Researcher: Which surface of the target does the binder cover?

Modeller: The target is ribosome-binding factor A from Desulforamulus reducens. The binder lays a strand along the edge of its sheet, beside a helix, while two binder helices cover the sheet's face and the helix near the target's C-terminus. No binding is measured here: the structures are predictions, and every outcome is inferred from them.

Researcher: These are the starting sequences.

Target: MSHRPERVAEAIKKEVADLIRNDIKDPRIGFVTITGVEVTRDLSFAKIFISVMGSDAHRQETLSILQKSAGYMRSEIGRRIKLRHAPELIFKLDTSLDHGTRIAEILHEINSQEAKPTHE

Binder: SANLLLFVLQKGPDTLTVNASGDLSGYSKEEKKEILRFFKRIAVVLVFREARKMKGLTEEKRKKIISQLRELFKKFRAAAKKGPINITFEIV

Folding the sequences together gives this model.
């Protein structure tokens, strides 16, 4: 039996990415990452977490643009995923991924190998 | 102009797929370095967050993922020099 909210969340992530890439033509949107999607059990709401490169002002502006397009995206998602009632889309900024001791350690490991001298 | 860069990590049954698309042609060399730094950070965060949810993260898998991320970053750097970004990259 399918795990509907989690499967729907992954499908929404894919379709929102496609819509942002192809349909949301706003030059103010810069570097955007969809970091996660959470869907309520009854499929009424989908929280779409994004990370945006830049100042806090640019992040809020990007959030506003995406939220203003949420109705359009909801309609497209309903058609593409063939949901009887598409969830309402709520965009949120994800600031929790900006900090992490373990992530910093991994980045150091990757960067150390890149910077390792190999010349003689 | 179009979106600068869109990054998404798609979860499959056995793999993670990084999709990065955009066009960096309008940015200076220094701006591209900052974008690469940010790309590296987000890629590490998302890939390892999802890898930990899979069938357990052994040290061998961790080392392979780090190697694959190194390769991904080389591909991104190369694409960024040319401008257009259209990367699909699988992580195990």
């Amino acid at each position: 039996m399918s795990h509907r909210p989690e499967r729907v969340a992954e499908a929404i992530k894919k379709e929102v990415a496609d819509l942002i890439r192809n349909d949301i033509k706003d030059p103010r949107i810069g570097f955007v990452t969809i970091t996660g999607v959470e869907v309520t059990r009854d499929l009424s709401f989908a929280k779409i977490f994004i990370s945006v490169m830049g100042s806090d002002a640019h992040r809020q502006e990007t959030l506003s643009i995406l939220q203003k397009s949420a109705g359009y995206m909801r309609s497209e998602i309903g058609r593409r995923i063939k949901l009887r009632h598409a969830p309402e889309l709520i965009f949120k900024l994800d600031t929790s991924l900006d900090h992490g001791t373990r992530i910093a350690e991994i980045l150091h490991e990757i960067n150390s190998q890149e910077a390792k001298p190999t010349h003689e | 102009s179009a979106n600068l860069l869109l990054f998404v990590l798609q979860k499959g049954p056995d793999t993670l797929t990084v999709n990065a698309s955009g066009d960096l042609s309008g940015y200076s060399k220094e701006e591209k370095k900052e974008i690469l730094r940010f790309f590296k950070r987000i890629a590490v965060v998302l890939v390892f967050r999802e890898a930990r949810k899979m069938k357990g993260l052994t040290e061998e898998k961790r080392k392979k993922i780090i190697s694959q991320l190194r390769e991904l970053f080389k591909k991104f750097r190369a694409a960024a020099k040319k401008g257009p970004i259209n990367i699909t990259f699988e992580i195990v």

Each trial makes swaps in the binder and is compared with the template, the best design so far. What comes of L to F at position 46 and F to M at position 73?

Modeller: The pair is predicted to be tolerated, and the template stays. F46 rests on target T35 as leucine did, while M73 loses the ring's contact with target I110. The binder's first strand also slips, with L4 replacing L5 in pairing with target V32.

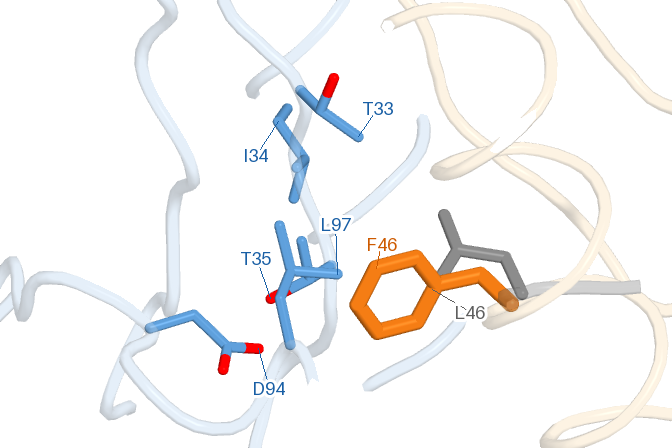
L to F at position 46 near target T35 and L97, with the old side chain gray, the new one orange and target residues blue. The close-ups each come from a single predicted structure, whose polar contacts are dashed; the text goes by what most predictions agree on, which may be fewer bonds.

Researcher: And F to I at position 7, with I to T at position 66?

Modeller: That design is predicted to bind worse. Strand residue I7 keeps its backbone bonds to target V32 and I34, and helix residue T66 still meets target E109 and I110. Smaller side chains may cover these spots less well, though hydrogen bonds to target E10 and D98 also disappear elsewhere.

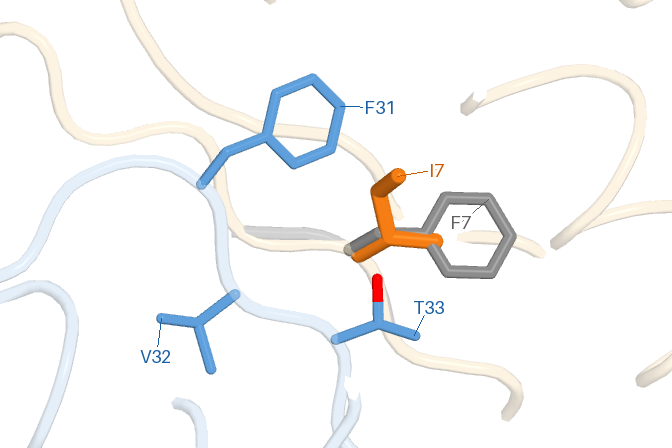
F to I at position 7, beside target F31, V32 and T33.

Researcher: What about V to A at position 8 and R to M at position 41?

Modeller: Together they are predicted to be damaging. Valine lay against target K13 and A17, whereas alanine only grazes A17. In the binder's first helix, methionine reaches target L97 and I103 but cannot make arginine's hydrogen bond to the D98 backbone. Either loss could matter.

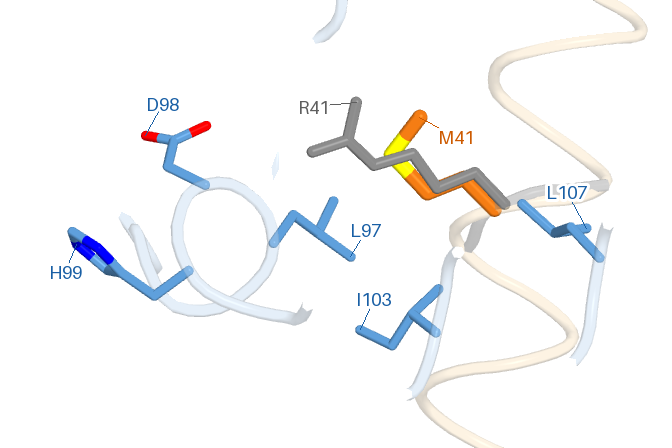
R to M at position 41, among target L97, D98 and I103.

Researcher: Take L to E at position 5 and R to V at position 77.

Modeller: This is predicted to bind worse. L5 paired with the backbone of target G30 and V32 and leaned on F31. Glutamate lies against target A17 and R21 instead, and binder L6 loses its packing. Position 77 has no lasting contact either way, so the disturbed strand is the likelier cause.

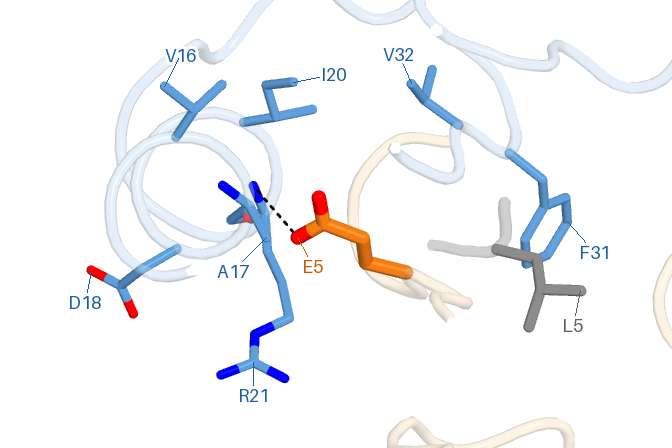
L to E at position 5, with target A17, R21, F31 and V32.

Researcher: How do F to D at position 7 and F to D at position 38 fare?

Modeller: They are predicted to be damaging. D7 gains a salt bridge to target R21 but gives up its backbone pairing with V32 and I34. In the first helix, D38 sets a charge against target M53, a greasy residue probably better suited to the ring.

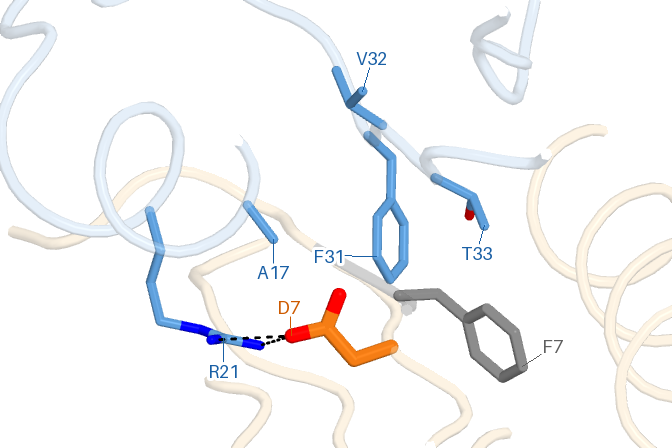
F to D at position 7, with target A17, R21, V32 and T33.

Researcher: What of R to H at position 41 and V to T at position 44?

Modeller: The combination is predicted to be advantageous and becomes the template. Histidine trades arginine's contacts with target D98 for a hydrogen bond to H99 and packing against H99 and L107. Threonine keeps valine's contacts with target I106 and L107, though not I103. Binder K40 also gains a hydrogen bond to target N111. A compact polar ring may suit this partly greasy site, but neither swap is tested alone.

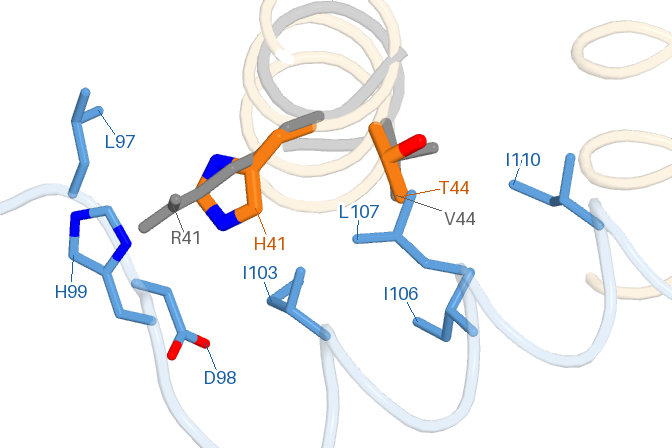
R to H at position 41 and V to T at position 44, near target H99, I103, I106 and L107.

Researcher: Now L to M at position 6 and R to D at position 49?

Modeller: The result is predicted to bind worse. Methionine keeps target A17 and V32 and exchanges R21 for I20 and I34. Arginine reached from the first helix to the backbone of target T35, while the short aspartate merely brushes H99. Its charge may also be unwelcome near target D94.

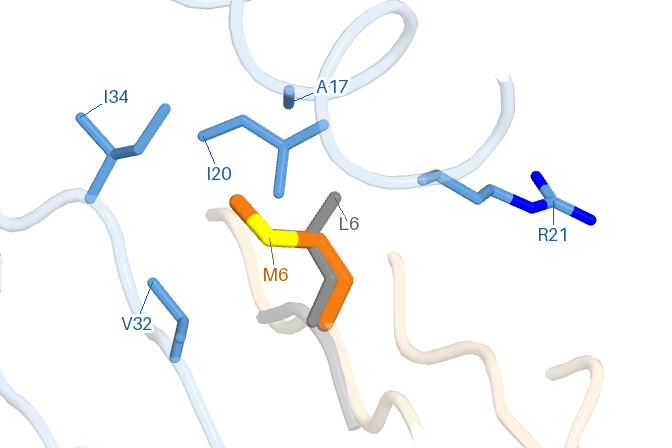
L to M at position 6, among target A17, I20, R21, V32 and I34.

Researcher: And Q to F at position 10, with P to K at position 13?

Modeller: This design is predicted to bind better, so both swaps enter the template. Glutamine's hydrogen bond to target E10 goes, and the ring lies against target K13 as well as K14. Lysine's long carbon stem can plausibly support an aromatic ring. Binder position 13, in a loop, makes no steady contact, though an indirect contribution is possible.

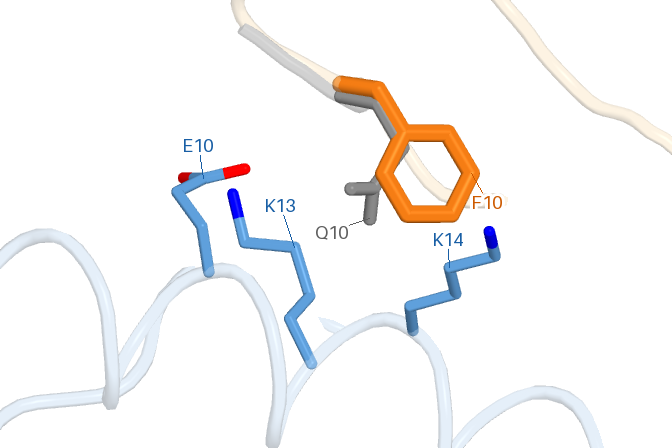
Q to F at position 10, beside target E10, K13 and K14.

Researcher: What follows from F to M at position 10 and Y to N at position 27?

Modeller: These are predicted to be tolerated, leaving the template unchanged. Methionine covers the same target lysines and also meets E10, suggesting that a ring is not essential. In its loop, Y27 only grazed target G30, so asparagine has little to lose.

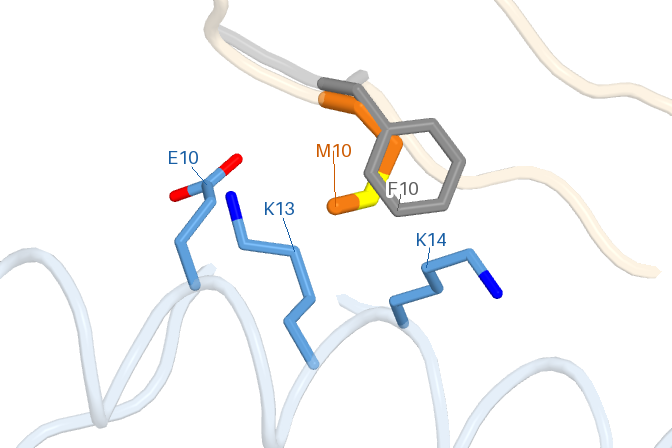
F to M at position 10, beside target E10, K13 and K14.

Researcher: Consider L to P at position 5 and F to M at position 38.

Modeller: That pair is predicted to be severely damaging. Proline keeps leucine's contacts with target F31 and V32, but it has no backbone NH to donate, and the bond to G30 is lost. M38 keeps target M53 but loses F31. Both swaps probably loosen the hold on the same stretch of sheet edge.

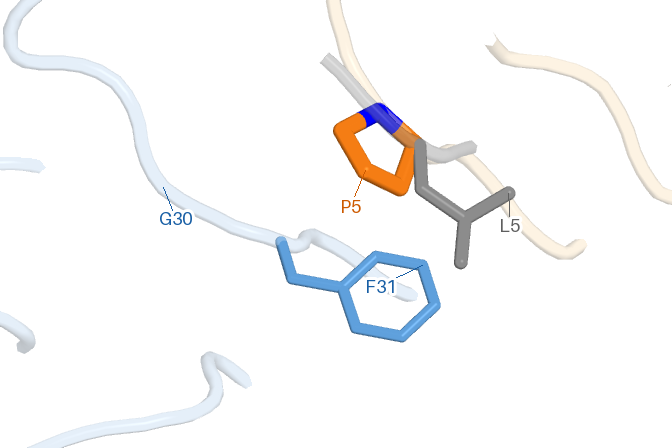
L to P at position 5, next to target G30 and F31.

Researcher: How about L to F at position 9 and K to S at position 40?

Modeller: The design is predicted to bind worse. Position 9 bonds to target K13 through its backbone both before and after, so its contacts explain little. Serine barely reaches target L107 and loses lysine's hydrogen bond to N111, which may contribute.

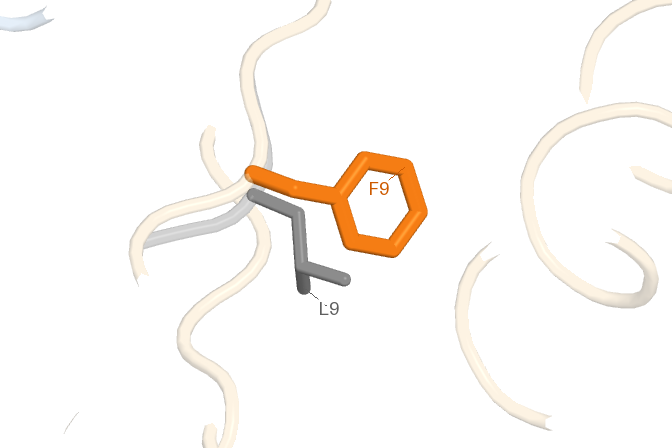
L to F at position 9, with no target residue near enough to draw.

Researcher: And L to V at position 9, with R to T at position 49?

Modeller: They are predicted to be damaging. Valine preserves the backbone bond to target K13, but threonine loses touch with the target. Both replacements of R49 forfeit its bond to target T35, suggesting that arginine's reach matters.

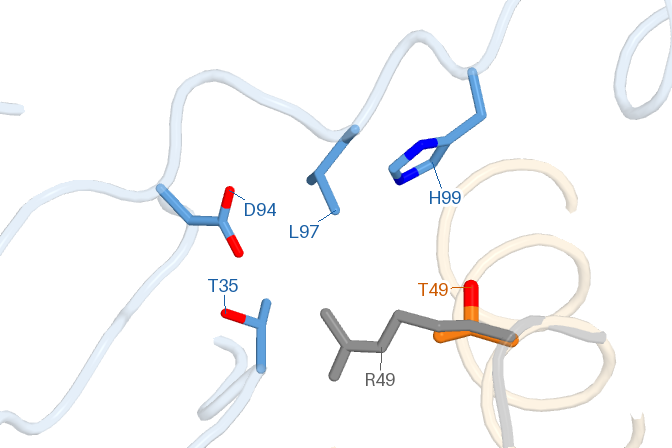
R to T at position 49, near target T35, D94 and L97.

Researcher: What about L to A at position 9 and V to L at position 45?

Modeller: This is predicted to bind worse. A9 loses the bond to target K13, and the strand slips, with binder L4 taking over L5's contacts with target G30 and F31. In the first helix, L45 meets target L97 and I103 as valine did, but its extra bulk may crowd them.

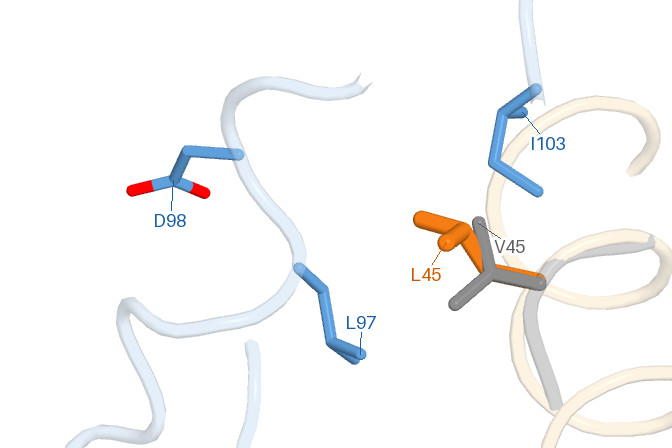
V to L at position 45, against target L97, D98 and I103.

Researcher: Then L to M at position 6 and I to L at position 35?

Modeller: The swaps are predicted to be damaging. Methionine keeps target A17 and reaches I20 and I34, but leaves R21 and V32. Helix residue L35 retains isoleucine's contacts with target F31 and M53. Both trials with M6 fall behind, hinting that leucine fits better, though each includes another swap.

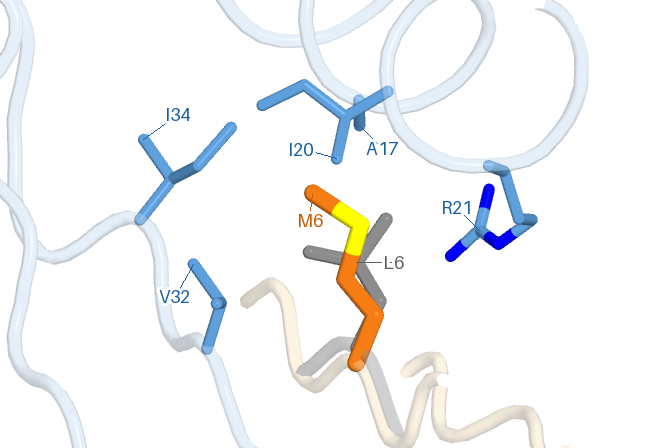
L to M at position 6, among target A17, I20, R21, V32 and I34.

Researcher: What comes of F to Y at position 10 and V to A at position 45?

Modeller: The pair is predicted to be advantageous, giving a new template. Tyrosine stays on target K13 and K14, and alanine still touches L97 and I103. Binder H41 now bonds to the target L97 backbone and L46 packs against that residue, although K40 loses its bond to N111. A smaller residue at 45 may let the helix settle closer, but tyrosine could share the credit.

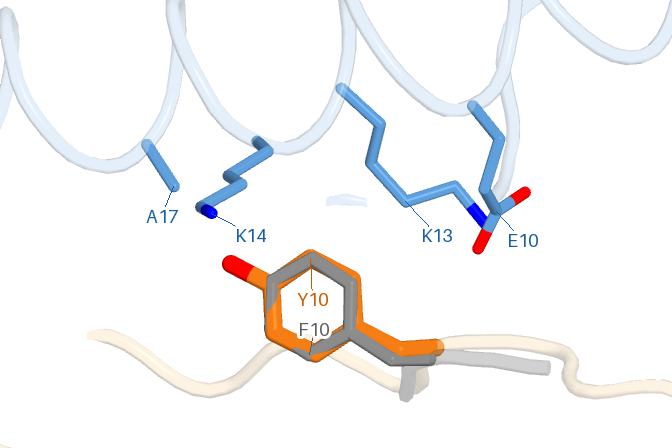
F to Y at position 10, with target E10, K13, K14 and A17.

Researcher: And L to P at position 4, with L to R at position 6?

Modeller: That design is predicted to bind far worse. Just ahead of the strand, position 4 moves from target I20 and R21 to G30 and F31. R6 leaves target A17 and V32 and bonds to the G30 backbone, which binder L5 releases. A positive charge probably fits poorly in this greasy groove beside target R21, and proline may add strain.

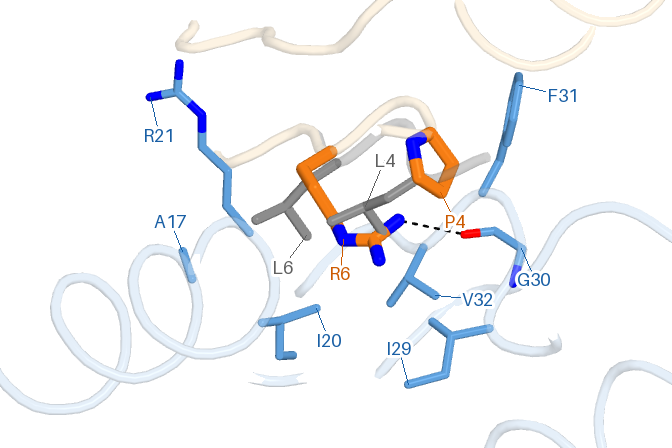
L to R at position 6 and L to P at position 4, near target A17, I20, R21, G30 and V32.

Researcher: Which design is best overall?

Modeller: The one carrying Y10, K13, H41, T44 and A45. It is predicted to bind far better than the start, with a confidently modelled interface.

Final binder: SANLLLFVLYKGKDTLTVNASGDLSGYSKEEKKEILRFFKHIATALVFREARKMKGLTEEKRKKIISQLRELFKKFRAAAKKGPINITFEIV

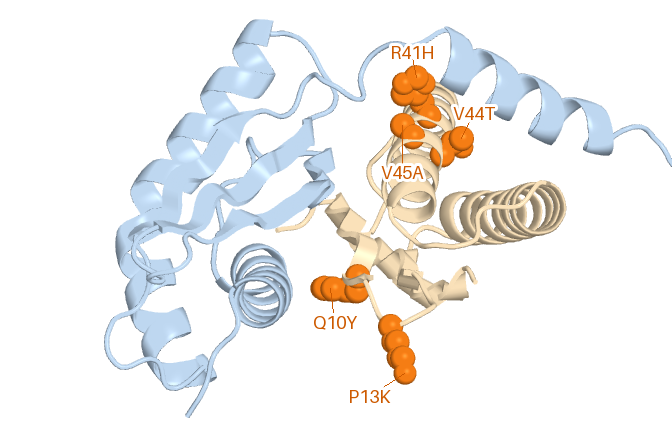
The final complex, with the target pale blue, the binder pale orange and side chains that differ from the start as orange spheres.

Researcher: So what does this target want from a binder?

Modeller: With the caution that every swap comes paired, the predictions favor a strand whose L5 and F7 pair with target G30, V32 and I34. They favor keeping leucine at 4, 6 and 9, valine at 8, and a large uncharged residue such as tyrosine at 10, over the target's lysines.

In the first helix, they favor hydrophobic I35 and F38 on target F31 and M53, histidine at 41 and small side chains at 44 and 45 near target L97, I103 and L107, and arginine at 49 reaching target T35 and D94. In the second, hydrophobic I66 and L69 cover target I110. They disfavor proline at the strand's start, charges at 5 to 7 or 38, extra bulk at 45 and a short side chain at 49.